# Shaping a nanobody against Kordia outer membrane porin F

The target, outer membrane porin F from Kordia: MKKLNFILILSCFFFVGKVFSQDHSEKIDALAEQLKFKSSISLELKKESVDVLDTIANILKTTSYTYNIESHSGMRGKSSDNLIKTQKRAIIIKKALVKRGINPSRLNTVGFGETSPKTSMPNTRGRSWNERIELIKKE

The starting nanobody (VHH): QVQLQESGGGLVQAGGSLRLSCAASGNIFSNDLVGWYRQAPGKEREFVAGIVRTRTLYADSVKGRFTISRDNAKNTVYLQMNSLKPEDTAVYYCAAYLSDELDPYWGQGTQVTVSS

Backbone model:
Amino acid sequence: MKKLNFILILSCFFFVGKVFSQDHSEKIDALAEQLKFKSSISLELKKESVDVLDTIANILKTTSYTYNIESHSGMRGKSSDNLIKTQKRAIIIKKALVKRGINPSRLNTVGFGETSPKTSMPNTRGRSWNERIELIKKE
Amino acid sequence: QVQLQESGGGLVQAGGSLRLSCAASGNIFSNDLVGWYRQAPGKEREFVAGIVRTRTLYADSVKGRFTISRDNAKNTVYLQMNSLKPEDTAVYYCAAYLSDELDPYWGQGTQVTVSS
């Protein structure tokens, strides 16, 4: 066999190995972006987030990885209120996943308030992107 | 289940410095939010500074004068207060927002008095 064929086989093997790791990070990232609270100040999840949480929990049950639940806000209101709000929102997500059967020792919460923005755009779209929940796998 | 104890308060002349400590009896992790608040006589409790992981936040009135820091190995959070003003006179409280708990733990407070 030519050396080129061996490189292609190894490359395929490498990609197959990644798929079988089953950490599902890209799928979890996409699902977490759908988690929404009823308003910028609310601690209540939108109804649509219930099904999203079910799906996330089912994925998490297939592995034993630990995650940080990271909550972020835009810059509206008091910055100190945003720290507290985001911490509480992260806890609410954790409690919802624990209710769905996830061991609480696998879930850490952190609220960043406005201190870790995804974008610096000072418009409504930029502020909306900064209002988010992320699930970050811990190494 | 966590007890917080502030220390390092006292009387200082304007322009002076103090370092406050908030020691925890239980574990406080880098993901936990720890904040300093203060309450002057006849006023509402107000936010001073907060830390979560490496991120810090300051009230506008203390920016550039106060520095919050954390030593996770000692379960202790510090507030370095420089260029103190009489309006910084208050009881200073630390608060910890832990994972799984919606309500914070509060310390007993330490008095800071800045004389002119």
């Amino acid at each position: 066999m030519k050396k080129l064929n061996f490189i292609l086989i190894l490359s395929c093997f490498f990609f197959v190995g990644k798929v079988f790791s089953q950490d599902h990070s890209e799928k979890i990232d996409a699902l977490a972006e759908q988690l929404k609270f009823k308003s910028s100040i609310s601690l209540e999840l939108k109804k649509e987030s219930v099904d999203v949480l079910d799906t996330i929990a089912n994925i998490l049950k297939t592995t034993s990885y630990t995650y940080n639940i990271e909550s972020h806000s835009g810059m509206r209101g008091k910055s100190s209120d945003n720290l507290i709000k985001t911490q509480k929102r992260a806890i609410i997500i954790k409690k919802a996943l624990v209710k769905r059967g996830i061991n609480p020792s696998r879930l850490n919460t952190v609220g960043f308030g406005e201190t870790s923005p995804k974008t610096s755009m000072p418009n409504t779209r930029g502020r909306s992107w900064n209002e988010r929940i992320e699930l970050i796998k811990k190494e | 289940q966590v007890q917080l104890q502030e220390s390092g308060g006292g009387l200082v002349q304007a322009g002076g410095s103090l370092r406050l400590s908030c020691a925890a009896s239980g574990n406080i992790f880098s993901n936990d939010l720890v904040g300093w608040y203060r309450q002057a006589p006849g006023k509402e409790r107000e936010f001073v500074a907060g830390i979560v992981r490496t991120r810090t936040l300051y009230a506008d009135s203390v920016k550039g004068r106060f520095t919050i820091s954390r030593d996770n190995a000692k379960n202790t959070v510090y507030l370095q207060m420089n260029s103190l003003k009489p309006e910084d006179t208050a009881v200073y409280y630390c608060a910890a927002y832990l994972s799984d708990e919606l309500d914070p733990y509060w310390g007993q407070g330490t008095q800071v008095t800045v004389s002119s």

The site spans a helical face of the target (S79 to K95), neighbouring strands carrying N68 and V110, and a loop containing F112 and T115. The nanobody starts with CDR3 against the helical face, CDR1 on the strands and CDR2 mainly on the loop. Residues are numbered sequentially along each chain, with no antibody scheme. All structures and binding effects here come from computation, not measurement, and may be mistaken.

## CDR3 and the helical face

What does L102F, in CDR3, do to the starting design?

Prediction: Computed binding goes up. Leucine lies against target K88 and I91; the larger phenylalanine keeps both and reaches I92, probably burying more nonpolar surface. This variant becomes the current lead, on which further changes are made.

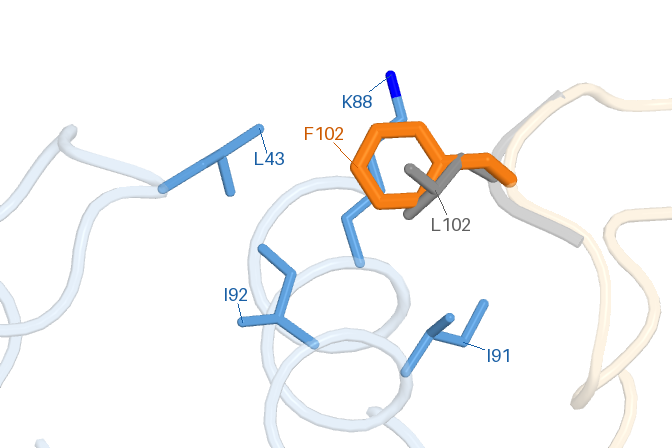
L102F beside target K88, I91 and I92, with the old side chain gray, the new one orange and target residues blue. Each close-up shows one of several predicted models, with close polar atoms joined by dashes; the text follows the consensus of the predictions, so the two can differ.

What happens when D100G removes a negative charge from CDR3?

Prediction: Computed binding is about the same. The salt bridge to target K94 disappears, while the glycine backbone forms a hydrogen bond with target T109, which may compensate. The current lead keeps D100.

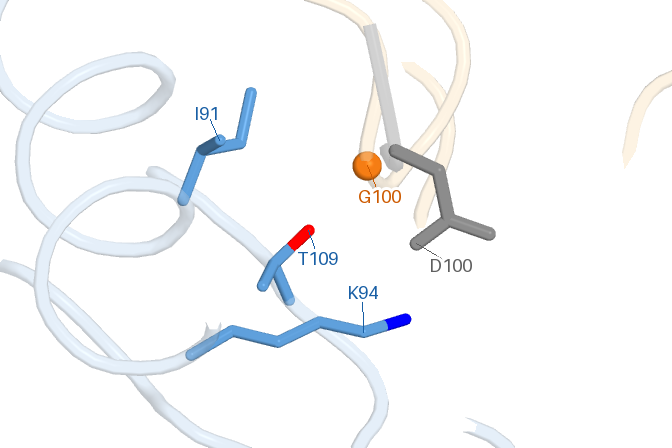
D100G with target I91, K94 and T109.

How does CDR3 respond to Y97R?

Prediction: Computed binding drops sharply. Tyrosine rests on target I84, and its backbone hydrogen-bonds to Q87. Arginine instead engages target L83, Q87 and G111, and the nanobody shifts, pulling binder N31, L33 and F47 off their partners. The ring on I84 may help seat the whole interface.

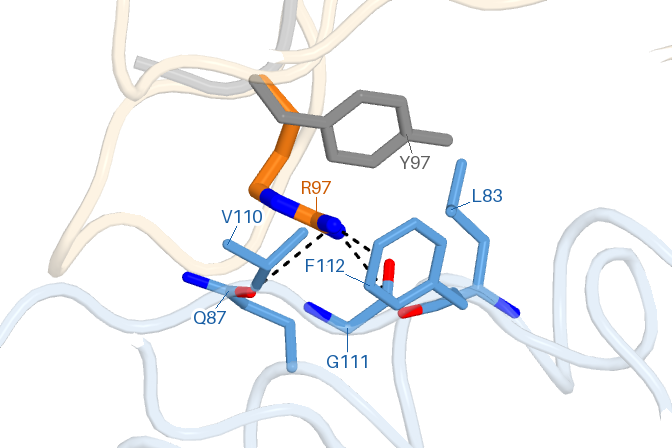
Y97R near target L83, Q87 and G111, with the old binder laid onto the new pose.

## Across the strands and the helical face

Does R53V, in CDR2, make a difference?

Prediction: Computed binding holds roughly level. Valine still touches target F112 but cannot form arginine's salt bridge with E70, and binder D100 also loses its bridge to target K94. These charge pairs seem to add little, as is common when water competes for them. R53 stays in the current lead.

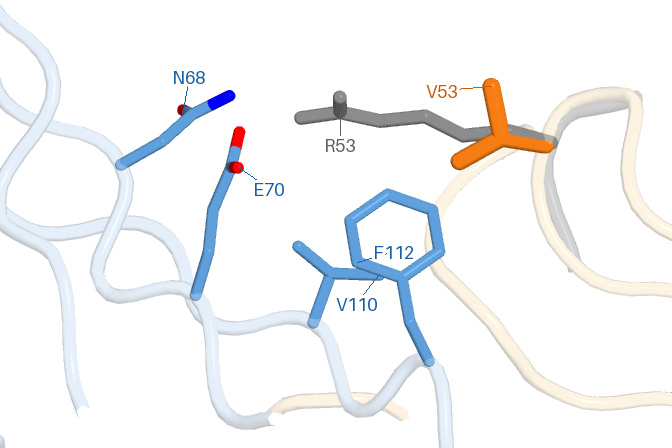
R53V with target N68, E70, V110 and F112.

What if Y97L and F102L replace two CDR3 rings with leucine?

Prediction: The pair is predicted to impair binding greatly. L97 touches target Q87 but loses I84 and the backbone hydrogen bond, while L102 gives up target I92. Reduced coverage of the helical face is the likely cost, so both rings stay.

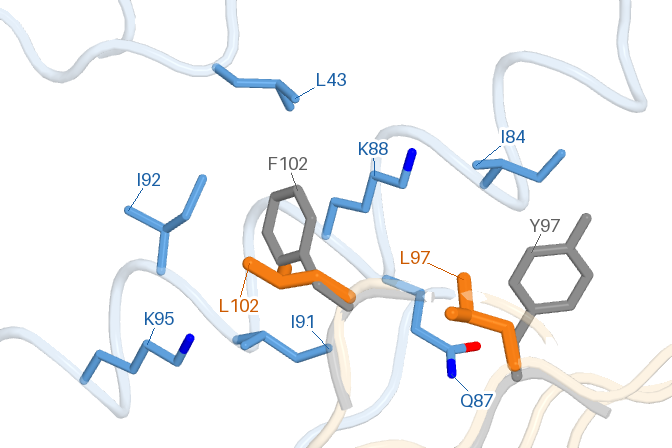
Y97L and F102L against target I84, Q87, K88, I91 and I92.

What follows from placing a ring in CDR1 with N31Y?

Prediction: Computed binding goes down steeply. Asparagine sits against target V110, whereas the tyrosine variant cannot be placed reliably on the target. Tyrosine may be too long here, but there are no dependable contacts to confirm it.

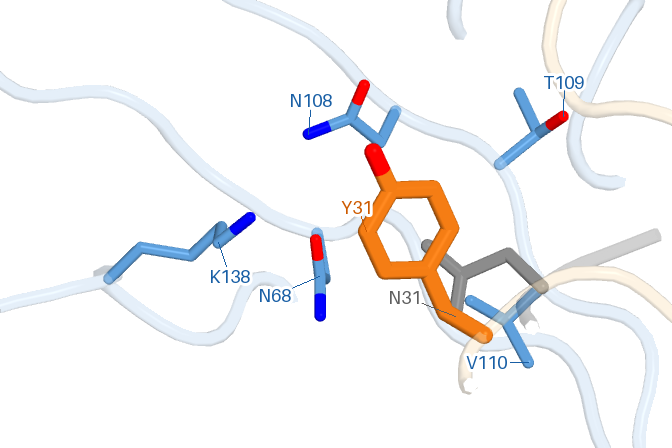
N31Y near target N68, N108 and V110.

How does a positive charge fare in CDR1, with L33K?

Prediction: This change is predicted to impair binding severely. Leucine makes a hydrophobic contact with target L83. Lysine instead meets target V110 and hydrogen-bonds to T115 as the nanobody moves, and binder F47 leaves target S80. A charged side chain seems a poor partner for the target's leucine.

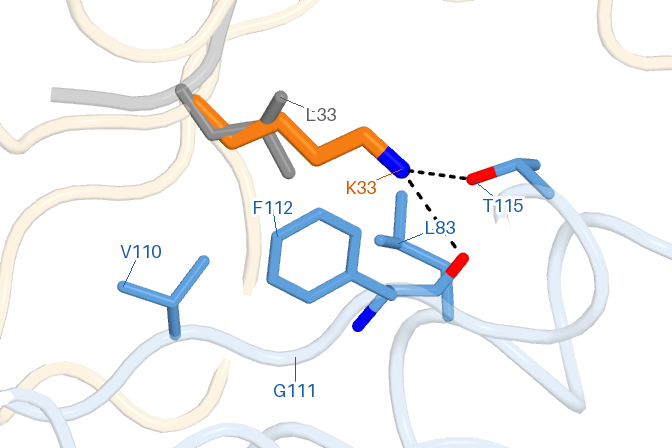
L33K with target L83, V110 and T115, the old binder overlaid on the new pose.

## CDR2, the target loop and the surrounding surface

What comes of shortening two CDR2 side chains with R55N and L57V?

Prediction: Together they are predicted to improve binding. Like arginine, N55 lies against target F112 and T115, but it adds hydrogen bonds to both the backbone and side chain of T115. V57 keeps leucine's contacts with target S79 and L83, and binder N31 gains a hydrogen bond to target N68. The short amide plausibly suits the loop, though neither change is tested alone. Both enter the current lead.

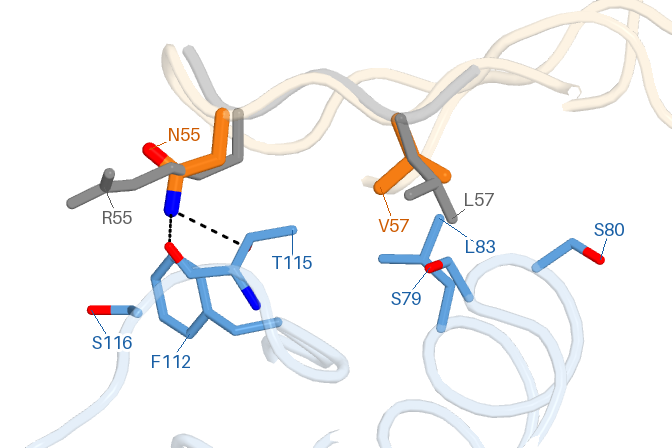
R55N and L57V beside target S79, L83, F112 and T115.

Suppose V52L and N55Q enlarge CDR2 while L98Y enlarges CDR3: what then?

Prediction: Computed binding falls a long way. In the current lead, V52 touches target F112, N55 bonds to target T115, and the L98 backbone bonds to target Q87. The variant has no trustworthy bound arrangement. Crowding is possible, but no single change can be blamed.

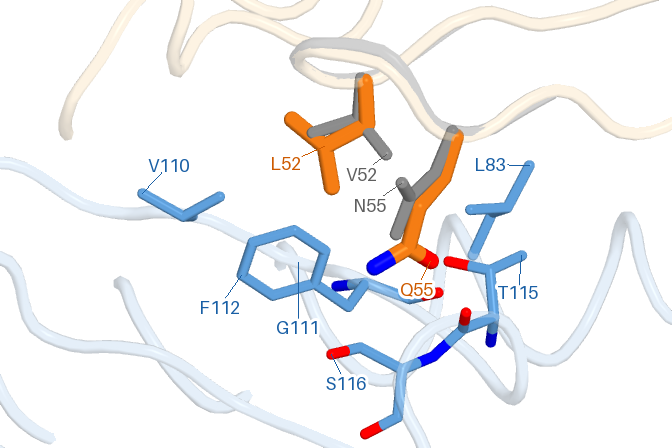
V52L and N55Q near target F112 and T115, with the variant laid onto the earlier design's pose.

What is the effect of R53G in CDR2 with F102Y in CDR3?

Prediction: Computed binding goes down heavily. Glycine loses arginine's contacts with target E70 and F112, while Y102 keeps target K88 and I92 but loses I91. Since valine is tolerated at binder position 53, lost packing seems a likelier cause than the lost salt bridge.

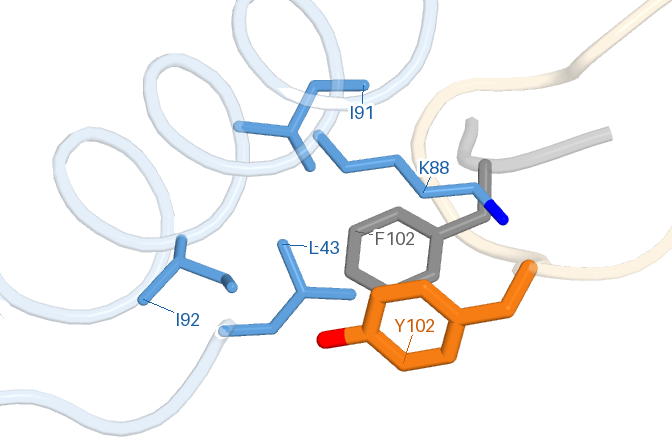
F102Y with target L43, K88, I91 and I92.

And if the same positions take R53Y and F102E?

Prediction: This combination is predicted to impair binding strongly. Y53 trades the bridge to target E70 for a hydrogen bond to N68 and contact with V110, keeping F112. E102 abandons target K88, I91 and I92 for a salt bridge with K95. Uncovering that patch probably costs more than the charge pair returns, although the two changes are not separated.

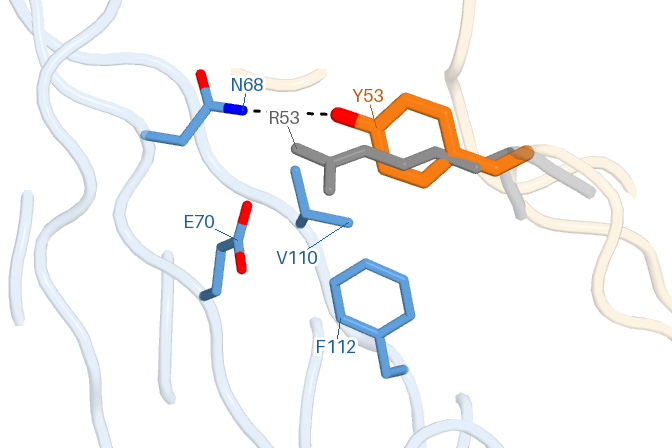
R53Y among target N68, E70, V110 and F112.

Where do N31H, R53Y and S99F, one in each CDR, take the design?

Prediction: Computed binding rises. H31 loses asparagine's hydrogen bond to target N68 but keeps V110 and adds N108. Y53 again gives up target E70, bonds to N68 and covers V110 and F112. F99 loses serine's hydrogen bonds to target K94 and T109 and finds no lasting partner, while binder Y97 and D100 gain packing against target Q87 and K94, respectively. Broader coverage of the strands may explain the gain, but the credit belongs to the set, and all three join the current lead.

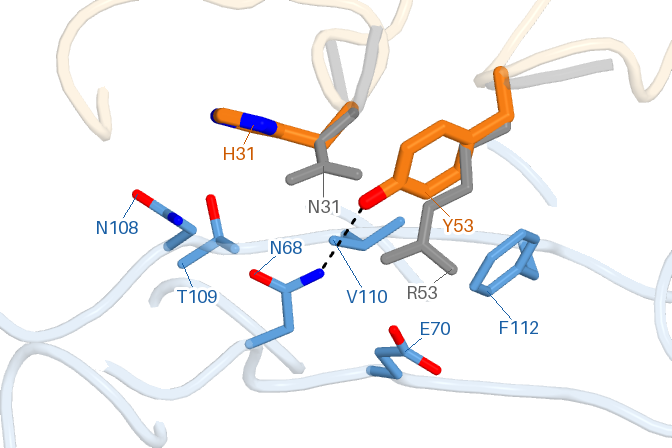
N31H and R53Y with target N68, N108, V110 and F112.

## The nonpolar patches of the helical face

What does L33Y do in CDR1?

Prediction: Computed binding goes down markedly. Both leucine and tyrosine lie against target L83, so the contacts do not explain the loss. The ring's bulk or its hydroxyl may fit poorly.

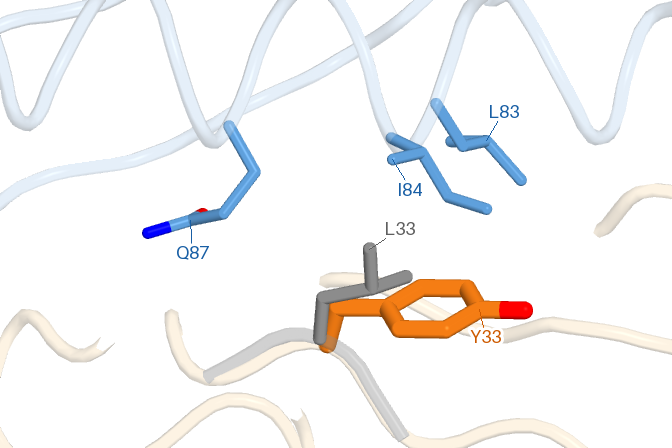
L33Y beside target L83, I84 and Q87.

How do V57I in CDR2 and E101V in CDR3 compare with the current lead?

Prediction: They are predicted to impair binding. I57 keeps target S79 and L83 and adds T115, while binder residue 101 only grazes target I91 in either form. No clear cause emerges, and an added contact evidently does not guarantee a gain.

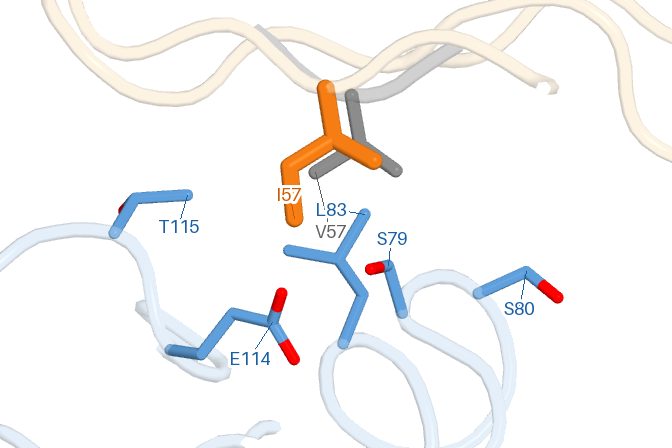
V57I with target S79, L83 and T115.

What about G50S in CDR2 together with F102W in CDR3?

Prediction: A large fall in computed binding follows. Beforehand, G50 just brushes target L83 and F102 covers target K88, I91 and I92; afterwards, the nanobody's placement is uncertain. Either larger residue could disturb the fit.

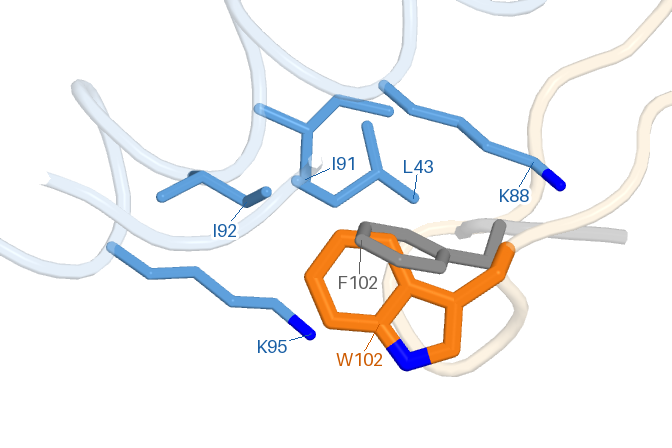
F102W near target K88, I91, I92 and K95.

How does F102W fare alongside L33W in CDR1 and V57A in CDR2?

Prediction: The trio is predicted to impair binding greatly. W102 adds target L43 to phenylalanine's contacts and W33 stays on target L83, but A57 leaves L83 and only skims S79 and T115. Binder Y53 also loses target V110, binder Y97 loses target I84, and binder N55 loses a hydrogen bond to target T115. Fitting the large rings may loosen contacts elsewhere.

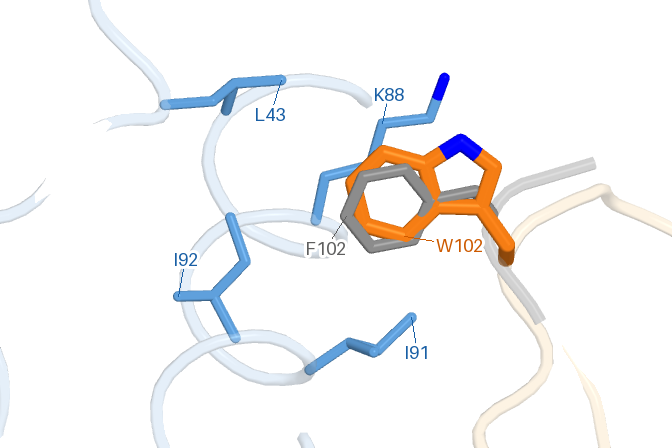
F102W with target L43, K88, I91 and I92.

What happens when F102A trims this CDR3 side chain to a methyl group?

Prediction: Computed binding plunges. Alanine hardly reaches target K88 and I91 and loses I92 altogether. As a lone change, it supports the idea that the phenyl ring anchors CDR3 on the helical face.

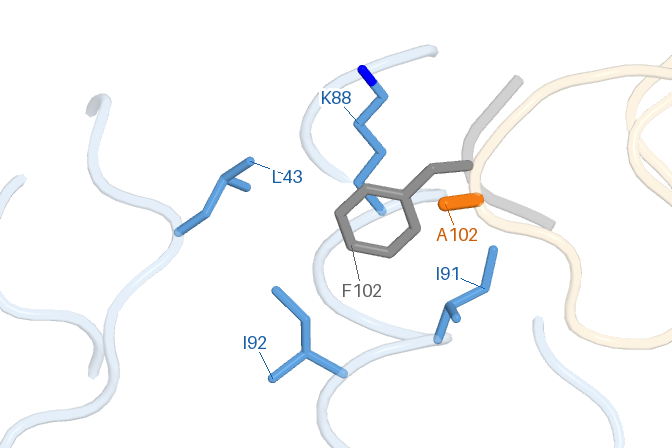
F102A facing target K88, I91 and I92.

## The whole interface

The best design overall carries N31H, R53Y, R55N, L57V, S99F and L102F. Its computed binding is far above that of the starting nanobody, and its interface is modelled with confidence.

Its sequence: QVQLQESGGGLVQAGGSLRLSCAASGNIFSHDLVGWYRQAPGKEREFVAGIVYTNTVYADSVKGRFTISRDNAKNTVYLQMNSLKPEDTAVYYCAAYLFDEFDPYWGQGTQVTVSS

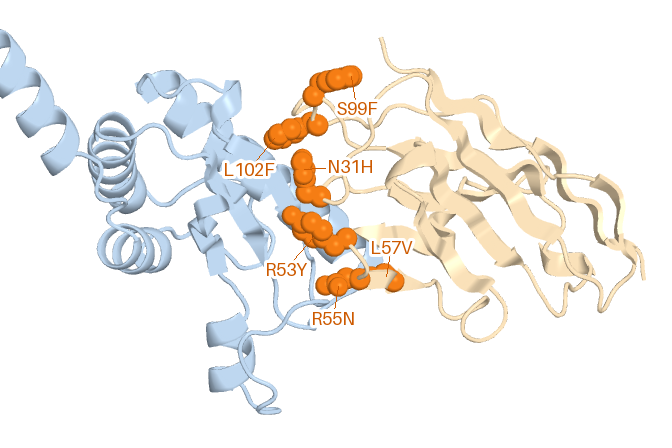
The final complex, with the target pale blue, the binder pale orange and side chains that differ from the start as orange spheres.

On the helical face, the predictions favor closely fitted nonpolar contact: binder F102 on target K88, I91 and I92, binder Y97 on target I84 and Q87, and binder L33 on target L83. Single changes support all three. Around them, the compact binder V57 meets target S79 and L83, and framework F47 meets target S80.

On the loop and strands, they favor a short amide at binder position 55 to hydrogen-bond with target T115, binder V52 and Y53 against target F112, and binder H31 over target N108 and V110, though this support comes from combined changes. Salt bridges to target E70 and K94 appear dispensable.

The predictions argue against positive charge at binder positions 33 and 97, tyrosine at 31 or 33, and shrinking F102. Tyrosine, tryptophan and glutamate at 102 appear only in combinations with much lower computed binding, leaving phenylalanine the best-supported choice there.